Side-chain swaps in a minibinder against dihydroneopterin aldolase

A histidine, set in a loop between a methionine and a proline, was the most distinctive residue of the site on this target, dihydroneopterin aldolase from Bacteroidota. The binder was a 70-residue minibinder that faced it with two helices. Every structure here was computed, and every statement about binding came from a prediction, not a measurement.

Target sequence: MLTVHLKAIRCIAHHGIFTEEKILGNEYEVDIYIQCTTKTGIIQHLSETIDYATVYQLLQERMKKPTPLLETIASDFSYMILQHFPLANSIRFSIHKMHPPIEGLVGQVGVIFELDRSQLNH

Starting binder: GRSIRQILRSLYSMKRFFGRNVQASYREIRRLGWHSRAAAGHRSLLRYYQETHRKAKALIAEYEAKLAAQ

In silico complex, binder last:
Amino acid sequence: MLTVHLKAIRCIAHHGIFTEEKILGNEYEVDIYIQCTTKTGIIQHLSETIDYATVYQLLQERMKKPTPLLETIASDFSYMILQHFPLANSIRFSIHKMHPPIEGLVGQVGVIFELDRSQLNH
Amino acid sequence: GRSIRQILRSLYSMKRFFGRNVQASYREIRRLGWHSRAAAGHRSLLRYYQETHRKAKALIAEYEAKLAAQ
Repeated sequence: MLTVHLKAIRCIAHHGIFTEEKILGNEYEVDIYIQCTTKTGIIQHLSETIDYATVYQLLQERMKKPTPLLETIASDFSYMILQHFPLANSIRFSIHKMHPPIEGLVGQVGVIFELDRSQLNH
Repeated sequence: GRSIRQILRSLYSMKRFFGRNVQASYREIRRLGWHSRAAAGHRSLLRYYQETHRKAKALIAEYEAKLAAQ
């Protein structure tokens, strides 16, 4: 079993439902963990694993599309990854808004979405 | 659904956040060297935070005017 991860990725994007979020944007932190099926033995070829450069490119493309809910981003990106990479058995996707427009809140808010390949057939 | 006052409070918070990050980026660039390769990412962030700070100020002025017209 192999887990490919992209950790602490910082992105600037214009997600959210509030006018100031759409205009000014926000900084997001993303963590992605993809568990994949591997053959027995030493992994030697890119076709035997998940190319994290491709995962990052797909993330950048997804983040360019302003989306009201982080839940939507987390879920549709997770489905897209499992569909794009047949080797992927599961994904854990975390996205946090670094400066949430919530009065009095000191910290970050976000969502964690987990998807298993068995859930693709429902 | 939010009141003008609620929007303004959010905008003031965001303006402060961008302002702090302008200063933080400036300090990091100075530490690494203004033209160094290591500072390049921070220079891009500095430009983003400066531009967005200016946008936040403009939005604040717009919403303050709306509040005064009530």

The site comprised that histidine, His99, loop residues such as Phe18 and Glu103, a helical stretch bearing Glu20, Ile23 and Leu24, and strands bearing Arg10, Ile12 and Glu27. Each design swapped binder residues in the running best, initially the starting binder, and was compared with it.

1. Phe17 to Leu changed a first-helix residue that lay against the target's His99. The calculation found little difference, and the swap was set aside. Leucine reached the same histidine, suggesting that this contact did not require an aromatic ring.

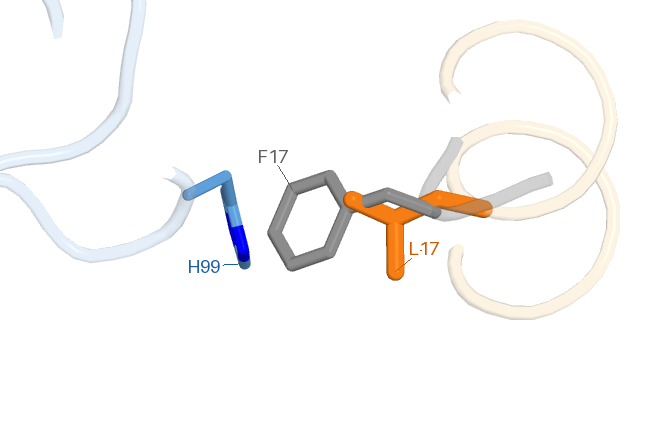
Phe17 to Leu beside target His99, with the old side chain gray, the new one orange and the target's residues blue. The close-ups each come from a single predicted structure, whose polar contacts are dashed; the text counts only contacts that most of the models share.

2. Arg9 to Ile replaced a first-helix arginine that touched the target's Glu103 and formed a salt bridge with it. Predicted binding stayed about level, so arginine remained. Isoleucine kept the contact without the charge pairing, which was apparently worth little.

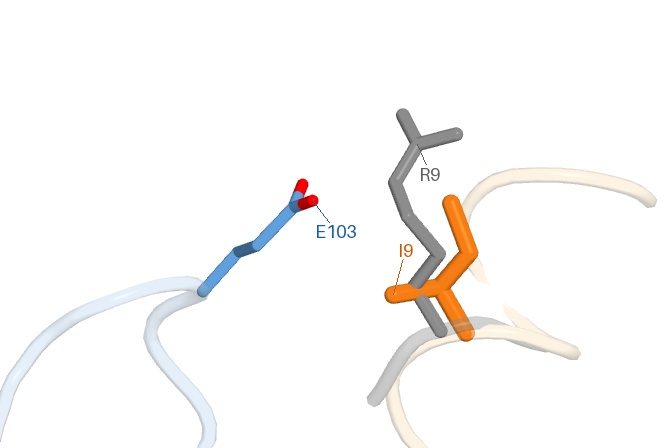
Arg9 to Ile, shown with target Glu103.

3. Leu11 to Ile altered a first-helix side chain resting on the target's Glu20. This design was expected to be a stronger binder and became the running best. Isoleucine still met Glu20, and the binder's Leu59 now did too. Branching closer to the backbone may have adjusted how both helices settled on the target.

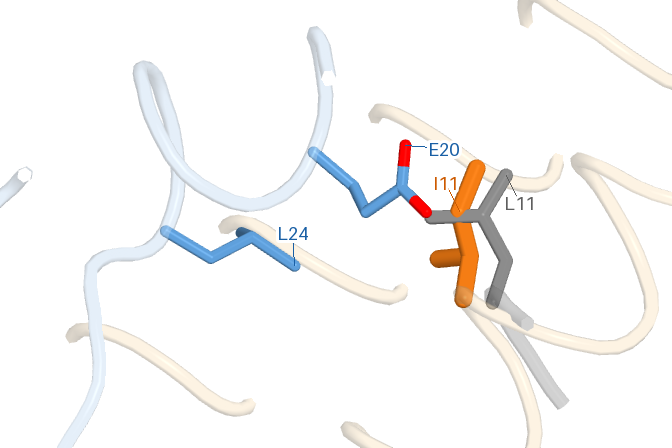
Leu11 to Ile near target Glu20 and Leu24.

4. Lys55 to Asn and Ala56 to Lys came together in the second helix, where Lys55 grazed the target's Ile23 and Leu24 and Ala56 sat against Leu24. The calculation disfavored the pair, and it was dropped. Lys56 still met Leu24, but the binder's Phe18 and Thr52 lost it, while contacts formed with target Met98 and Glu27. Disturbed packing around the leucine was a plausible cause.

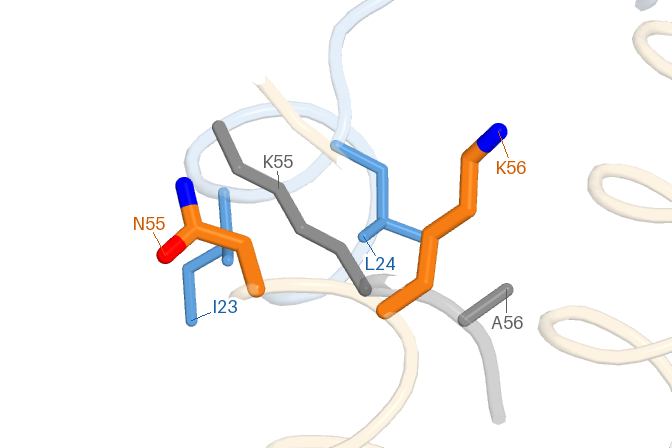
Lys55 to Asn and Ala56 to Lys, with target Ile23 and Leu24.

5. Arg2 to Val changed a loop residue that leaned on the target's Phe18 and paired with its Glu20. The swap was computed to be strongly unfavorable and was discarded. No reliable placement of the binder emerged, probably because a short, neutral valine offered neither arginine's reach nor its charge.

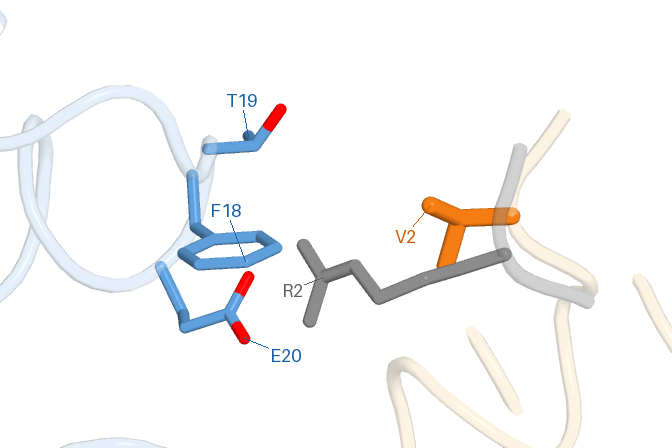
Arg2 to Val, with target Phe18, Thr19 and Glu20.

6. Arg9 to Phe and Ile11 to Phe replaced, respectively, the salt-bridge partner of target Glu103 and a neighbor of target Glu20. A weaker binder was expected, and neither swap was kept. Phe9 found no lasting partner. Phe11 touched target Glu20 and Leu24, and binder Lys55 gained Leu24, but binder Ala56 lost Leu24 and Leu59 lost Glu20. The ring at position 11 may have crowded the second helix, though it was not tested alone.

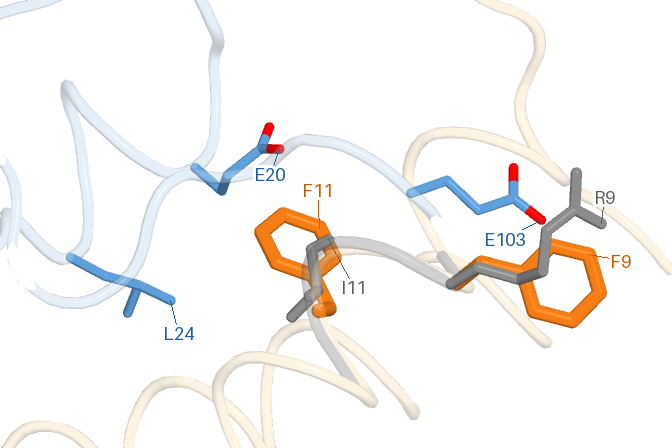
Arg9 to Phe and Ile11 to Phe among target Glu20, Leu24 and Glu103.

7. Arg2 to Lys exchanged one positive residue for another where arginine met target Phe18 and Glu20. The design was disfavored by the calculation, so arginine stayed. Lysine preserved both interactions and added a hydrogen bond to the backbone of target Pro101, while binder Leu59 lost Glu20. These contacts did not readily explain the result, but arginine's broad, flat guanidinium group perhaps mattered beyond its charge.

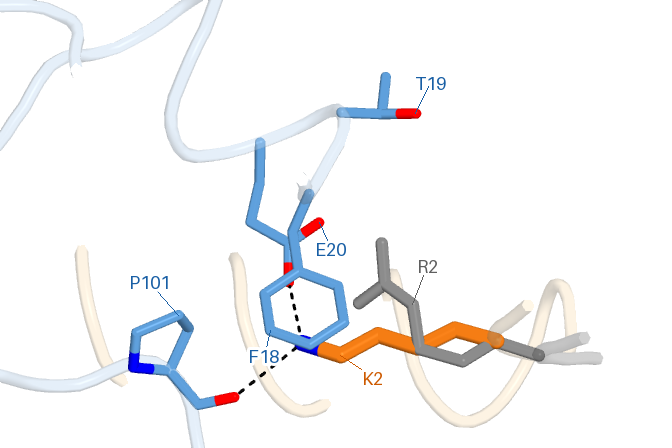
Arg2 to Lys, with target Phe18, Thr19, Glu20 and Pro101.

8. Arg9 to His again replaced the arginine paired with target Glu103. The swap was computed to be roughly neutral and was not carried forward. Histidine only brushed the glutamate, further evidence that this salt bridge was dispensable.

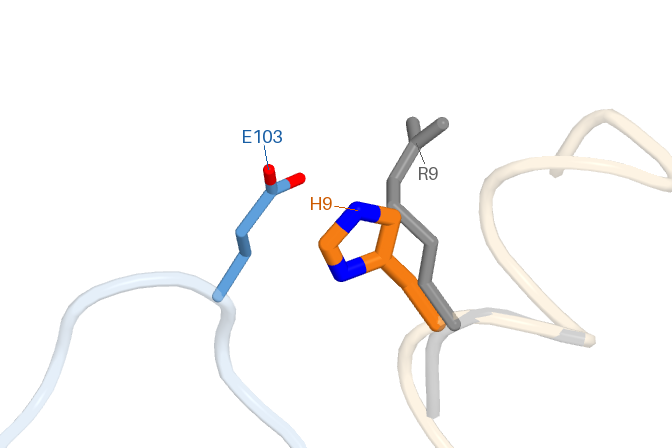
Arg9 to His beside target Glu103.

9. Arg2 to Ile was combined with Tyr48 to Met. The arginine had engaged target Phe18 and Glu20, while the second-helix tyrosine lay on target Ile12 and hydrogen-bonded to the backbone of target Leu24. This design was expected to be a much weaker binder and was dropped. Its position on the target could not be modelled with confidence. Given the valine result, losing Arg2 may have sufficed, leaving methionine's effect unknown.

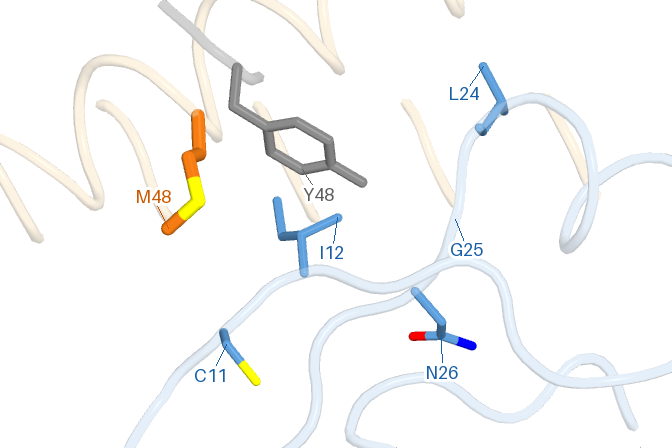
Tyr48 to Met, with target Ile12, Leu24, Gly25 and Asn26.

10. Tyr49 to Arg changed a second-helix residue hydrogen-bonded to the target's Glu27. The calculation favored it, making this the running best. Arginine lay against Glu27 and formed a salt bridge with it. Binder Phe17 gained target Met98, and binder Phe18 shifted from target Leu24 to Glu27. The new charge pair seemed to outweigh repulsion from the target's nearby Arg10.

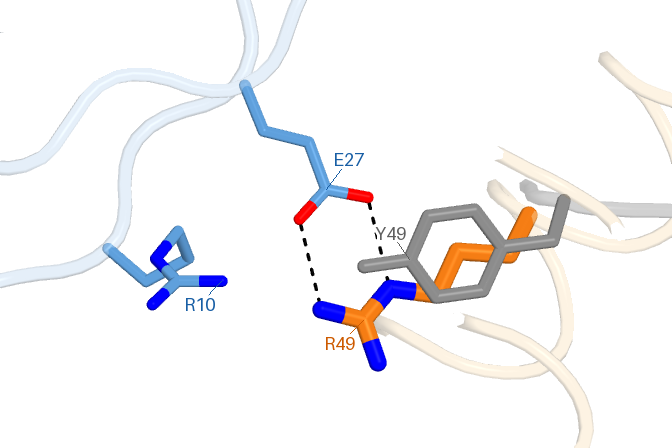
Tyr49 to Arg near target Arg10 and Glu27.

11. Arg2 to Thr and Asn21 to Asp replaced the partner of target Phe18 and Glu20 and a first-helix residue hydrogen-bonded to target Glu27. Together they were computed to be highly unfavorable, and both were discarded. Threonine made no stable contact. Aspartate hydrogen-bonded to target His99 but put a negative charge near Glu27, and binder Ser13 and Met14 each lost an interaction with His99. Both the missing salt bridge and the repulsion could have contributed.

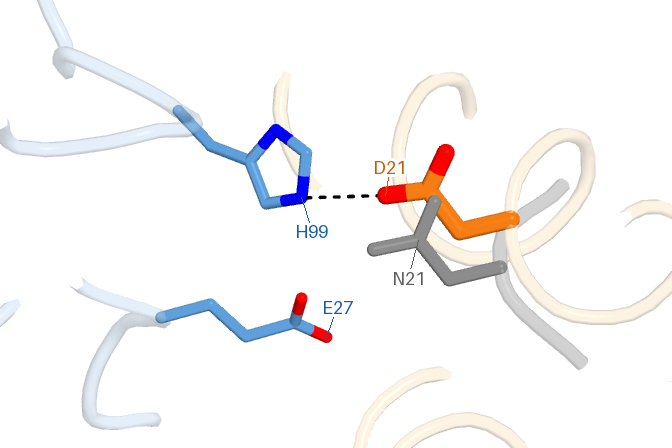
Asn21 to Asp, with target Glu27 and His99.

12. Arg9 to Glu accompanied Phe17 to Arg. Arg9 had paired with target Glu103, and the ring had touched target Glu27, Met98 and His99. The pair was disfavored, leaving the running best unchanged. Glu9 had no consistent partner, while Arg17 kept only His99 of those neighbors and added a hydrogen bond to the backbone of target Pro100. Binder Ser13 and Met14 again lost interactions with His99, so a poorer fit at that loop may have been responsible.

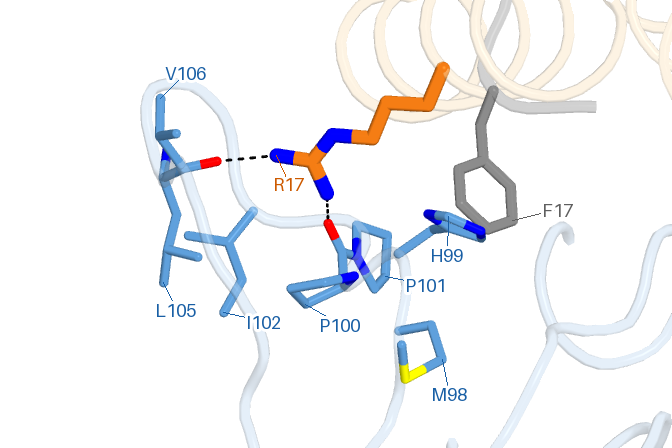
Phe17 to Arg, with target Met98, His99, Pro100 and Pro101.

13. Tyr48 to Val and Thr52 to Leu altered two second-helix contacts with target Leu24, the tyrosine bonding to its backbone and the threonine resting against it. The tyrosine also touched target Ile12. The design was expected to bind more weakly and was not kept. Both new side chains met Ile12 and neither held Leu24. That loss may have been the cost, although binder Phe18 moved back from target Glu27 to the leucine.

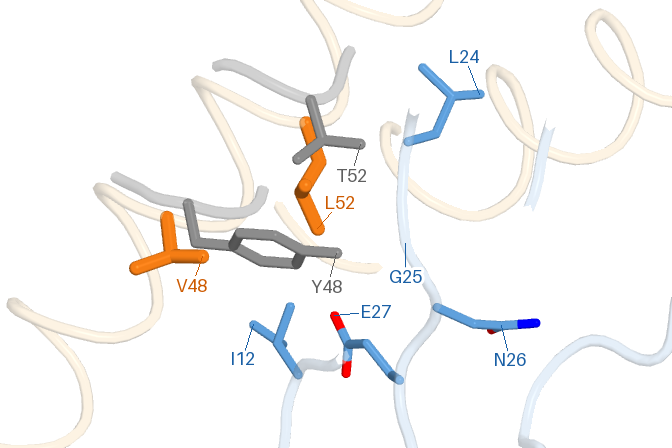
Tyr48 to Val and Thr52 to Leu, with target Ile12 and Leu24 through Glu27.

14. Leu45 to Met changed a second-helix residue in contact with target Ile12. The calculation had no clear preference, and leucine stayed. Methionine kept Ile12 and also reached target Arg10, an extra contact that apparently added little.

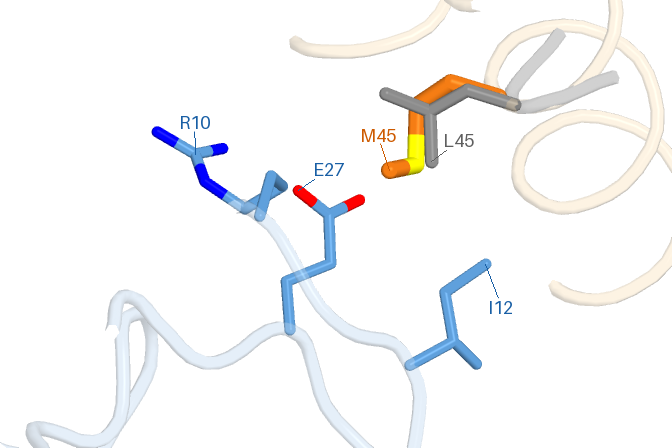
Leu45 to Met near target Arg10, Ile12 and Glu27.

15. Ile11 to Met and Arg49 to Ile replaced a residue that by now only skimmed target Glu20 and Leu24, and the salt-bridge partner of target Glu27. The calculation strongly disfavored this design, which was dropped. It gave no trustworthy bound arrangement. Removing the charge that faced Glu27 was a likely factor, but the two swaps were not separated.

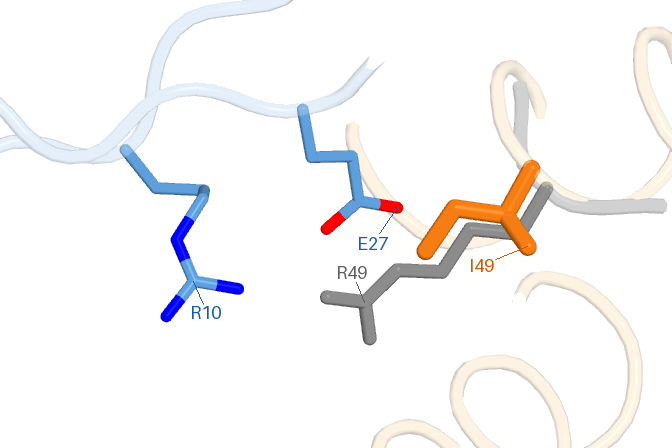
Arg49 to Ile, laid onto the earlier design's pose, with target Arg10 and Glu27.

16. Arg9 to Ala came with Ser10 to Asn. The arginine had paired with target Glu103, and the adjacent serine had touched and hydrogen-bonded to target Glu20. Expected binding was about the same, so neither was adopted. Alanine made no persistent contact, whereas asparagine kept both of serine's interactions and reached target Pro101. Either polar side chain seemed able to serve Glu20.

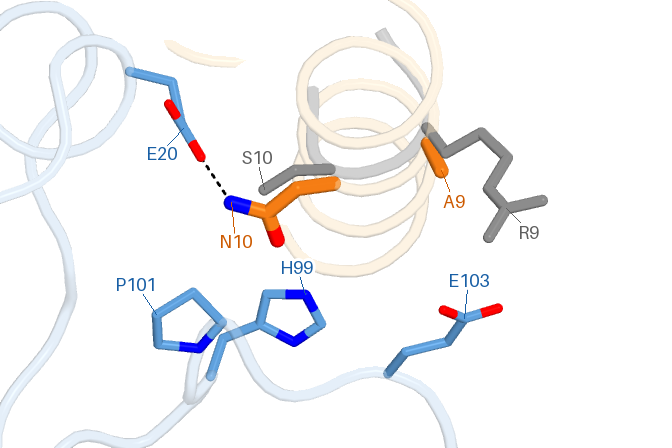
Arg9 to Ala and Ser10 to Asn, with target Glu20, His99, Pro101 and Glu103.

17. Asn21 to Gln and Tyr48 to Ala changed the amide hydrogen-bonded to target Glu27 and the tyrosine that met target Ile12 and the Leu24 backbone. A much stronger binder was expected, and this became the running best. Glutamine kept the hydrogen bond and also lay against Glu27, while alanine scarcely reached Ile12. Binder Phe18 gained target Ile12 and Asn26, and binder Met14 gained Asn26, though binder Leu45 and Arg49 lost some packing. Removing the tyrosine may have let the first helix settle onto the strands, but neither swap could be credited alone.

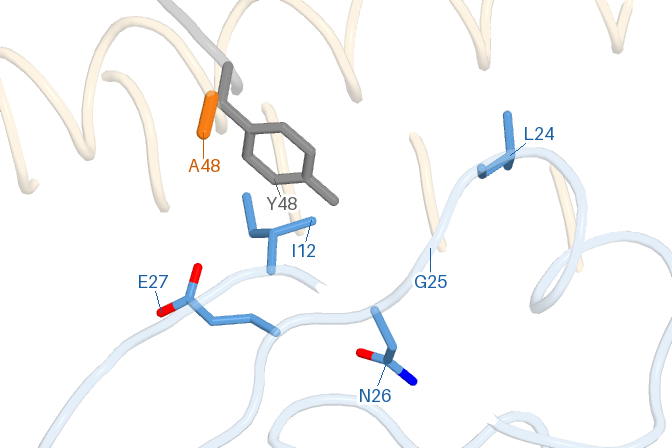
Tyr48 to Ala, with target Ile12 and Leu24 through Glu27.

18. Arg2 to Val and Ala56 to Leu replaced the arginine at target Phe18 and Glu20 and the alanine against target Leu24. The combination was computed to be very unfavorable and was discarded. Leu56 still met Leu24, but valine held nothing steadily. Binder Ser10 and Ser13 lost hydrogen bonds to target Glu20 and His99, and binder Met14 left Leu24, suggesting that Arg2 had helped position the first helix.

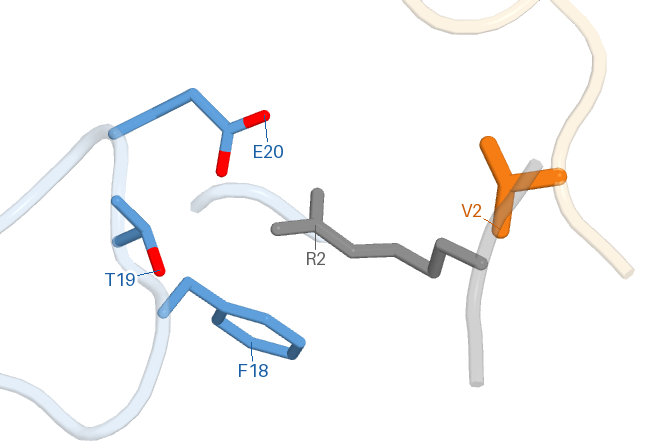
Arg2 to Val beside target Phe18, Thr19 and Glu20.

The best overall was design 17, which carried Leu11 to Ile, Asn21 to Gln, Tyr48 to Ala and Tyr49 to Arg. Its interface was modelled with confidence, and it was expected to be a far stronger binder than the start.

Final binder: GRSIRQILRSIYSMKRFFGRQVQASYREIRRLGWHSRAAAGHRSLLRARQETHRKAKALIAEYEAKLAAQ

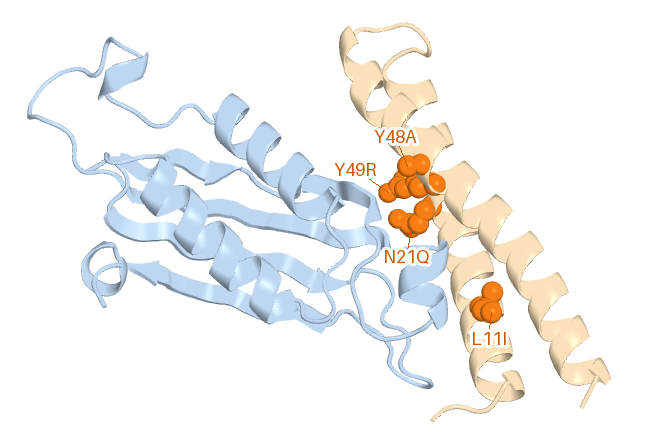
The final complex, with the target pale blue, the binder pale orange and side chains that differ from the start as orange spheres.

The predictions favored a binder that met two target glutamates with an arginine and a neutral hydrogen-bonding residue each: Arg2 and Ser10 at Glu20, and Arg49 and Gln21 at Glu27. In the favored model, binder Ser13 and Phe17 held target His99, the hydrophobic Met14 and Phe18 of the binder lay against the target's strands, and binder Thr52, Ala56 and Leu59 surrounded target Leu24. Isoleucine was preferred at binder position 11, as was alanine at 48 when accompanied by Gln21. Position 9 tolerated several side chains, and 17 and 45 each accepted another hydrophobic one.

The calculations argued most consistently against replacing Arg2, even with lysine. They also disfavored designs with an acid at binder position 21, arginine at 17, isoleucine at 49, phenylalanine or methionine at 11, or larger side chains at 52 and 56, although each of these was seen only alongside another swap.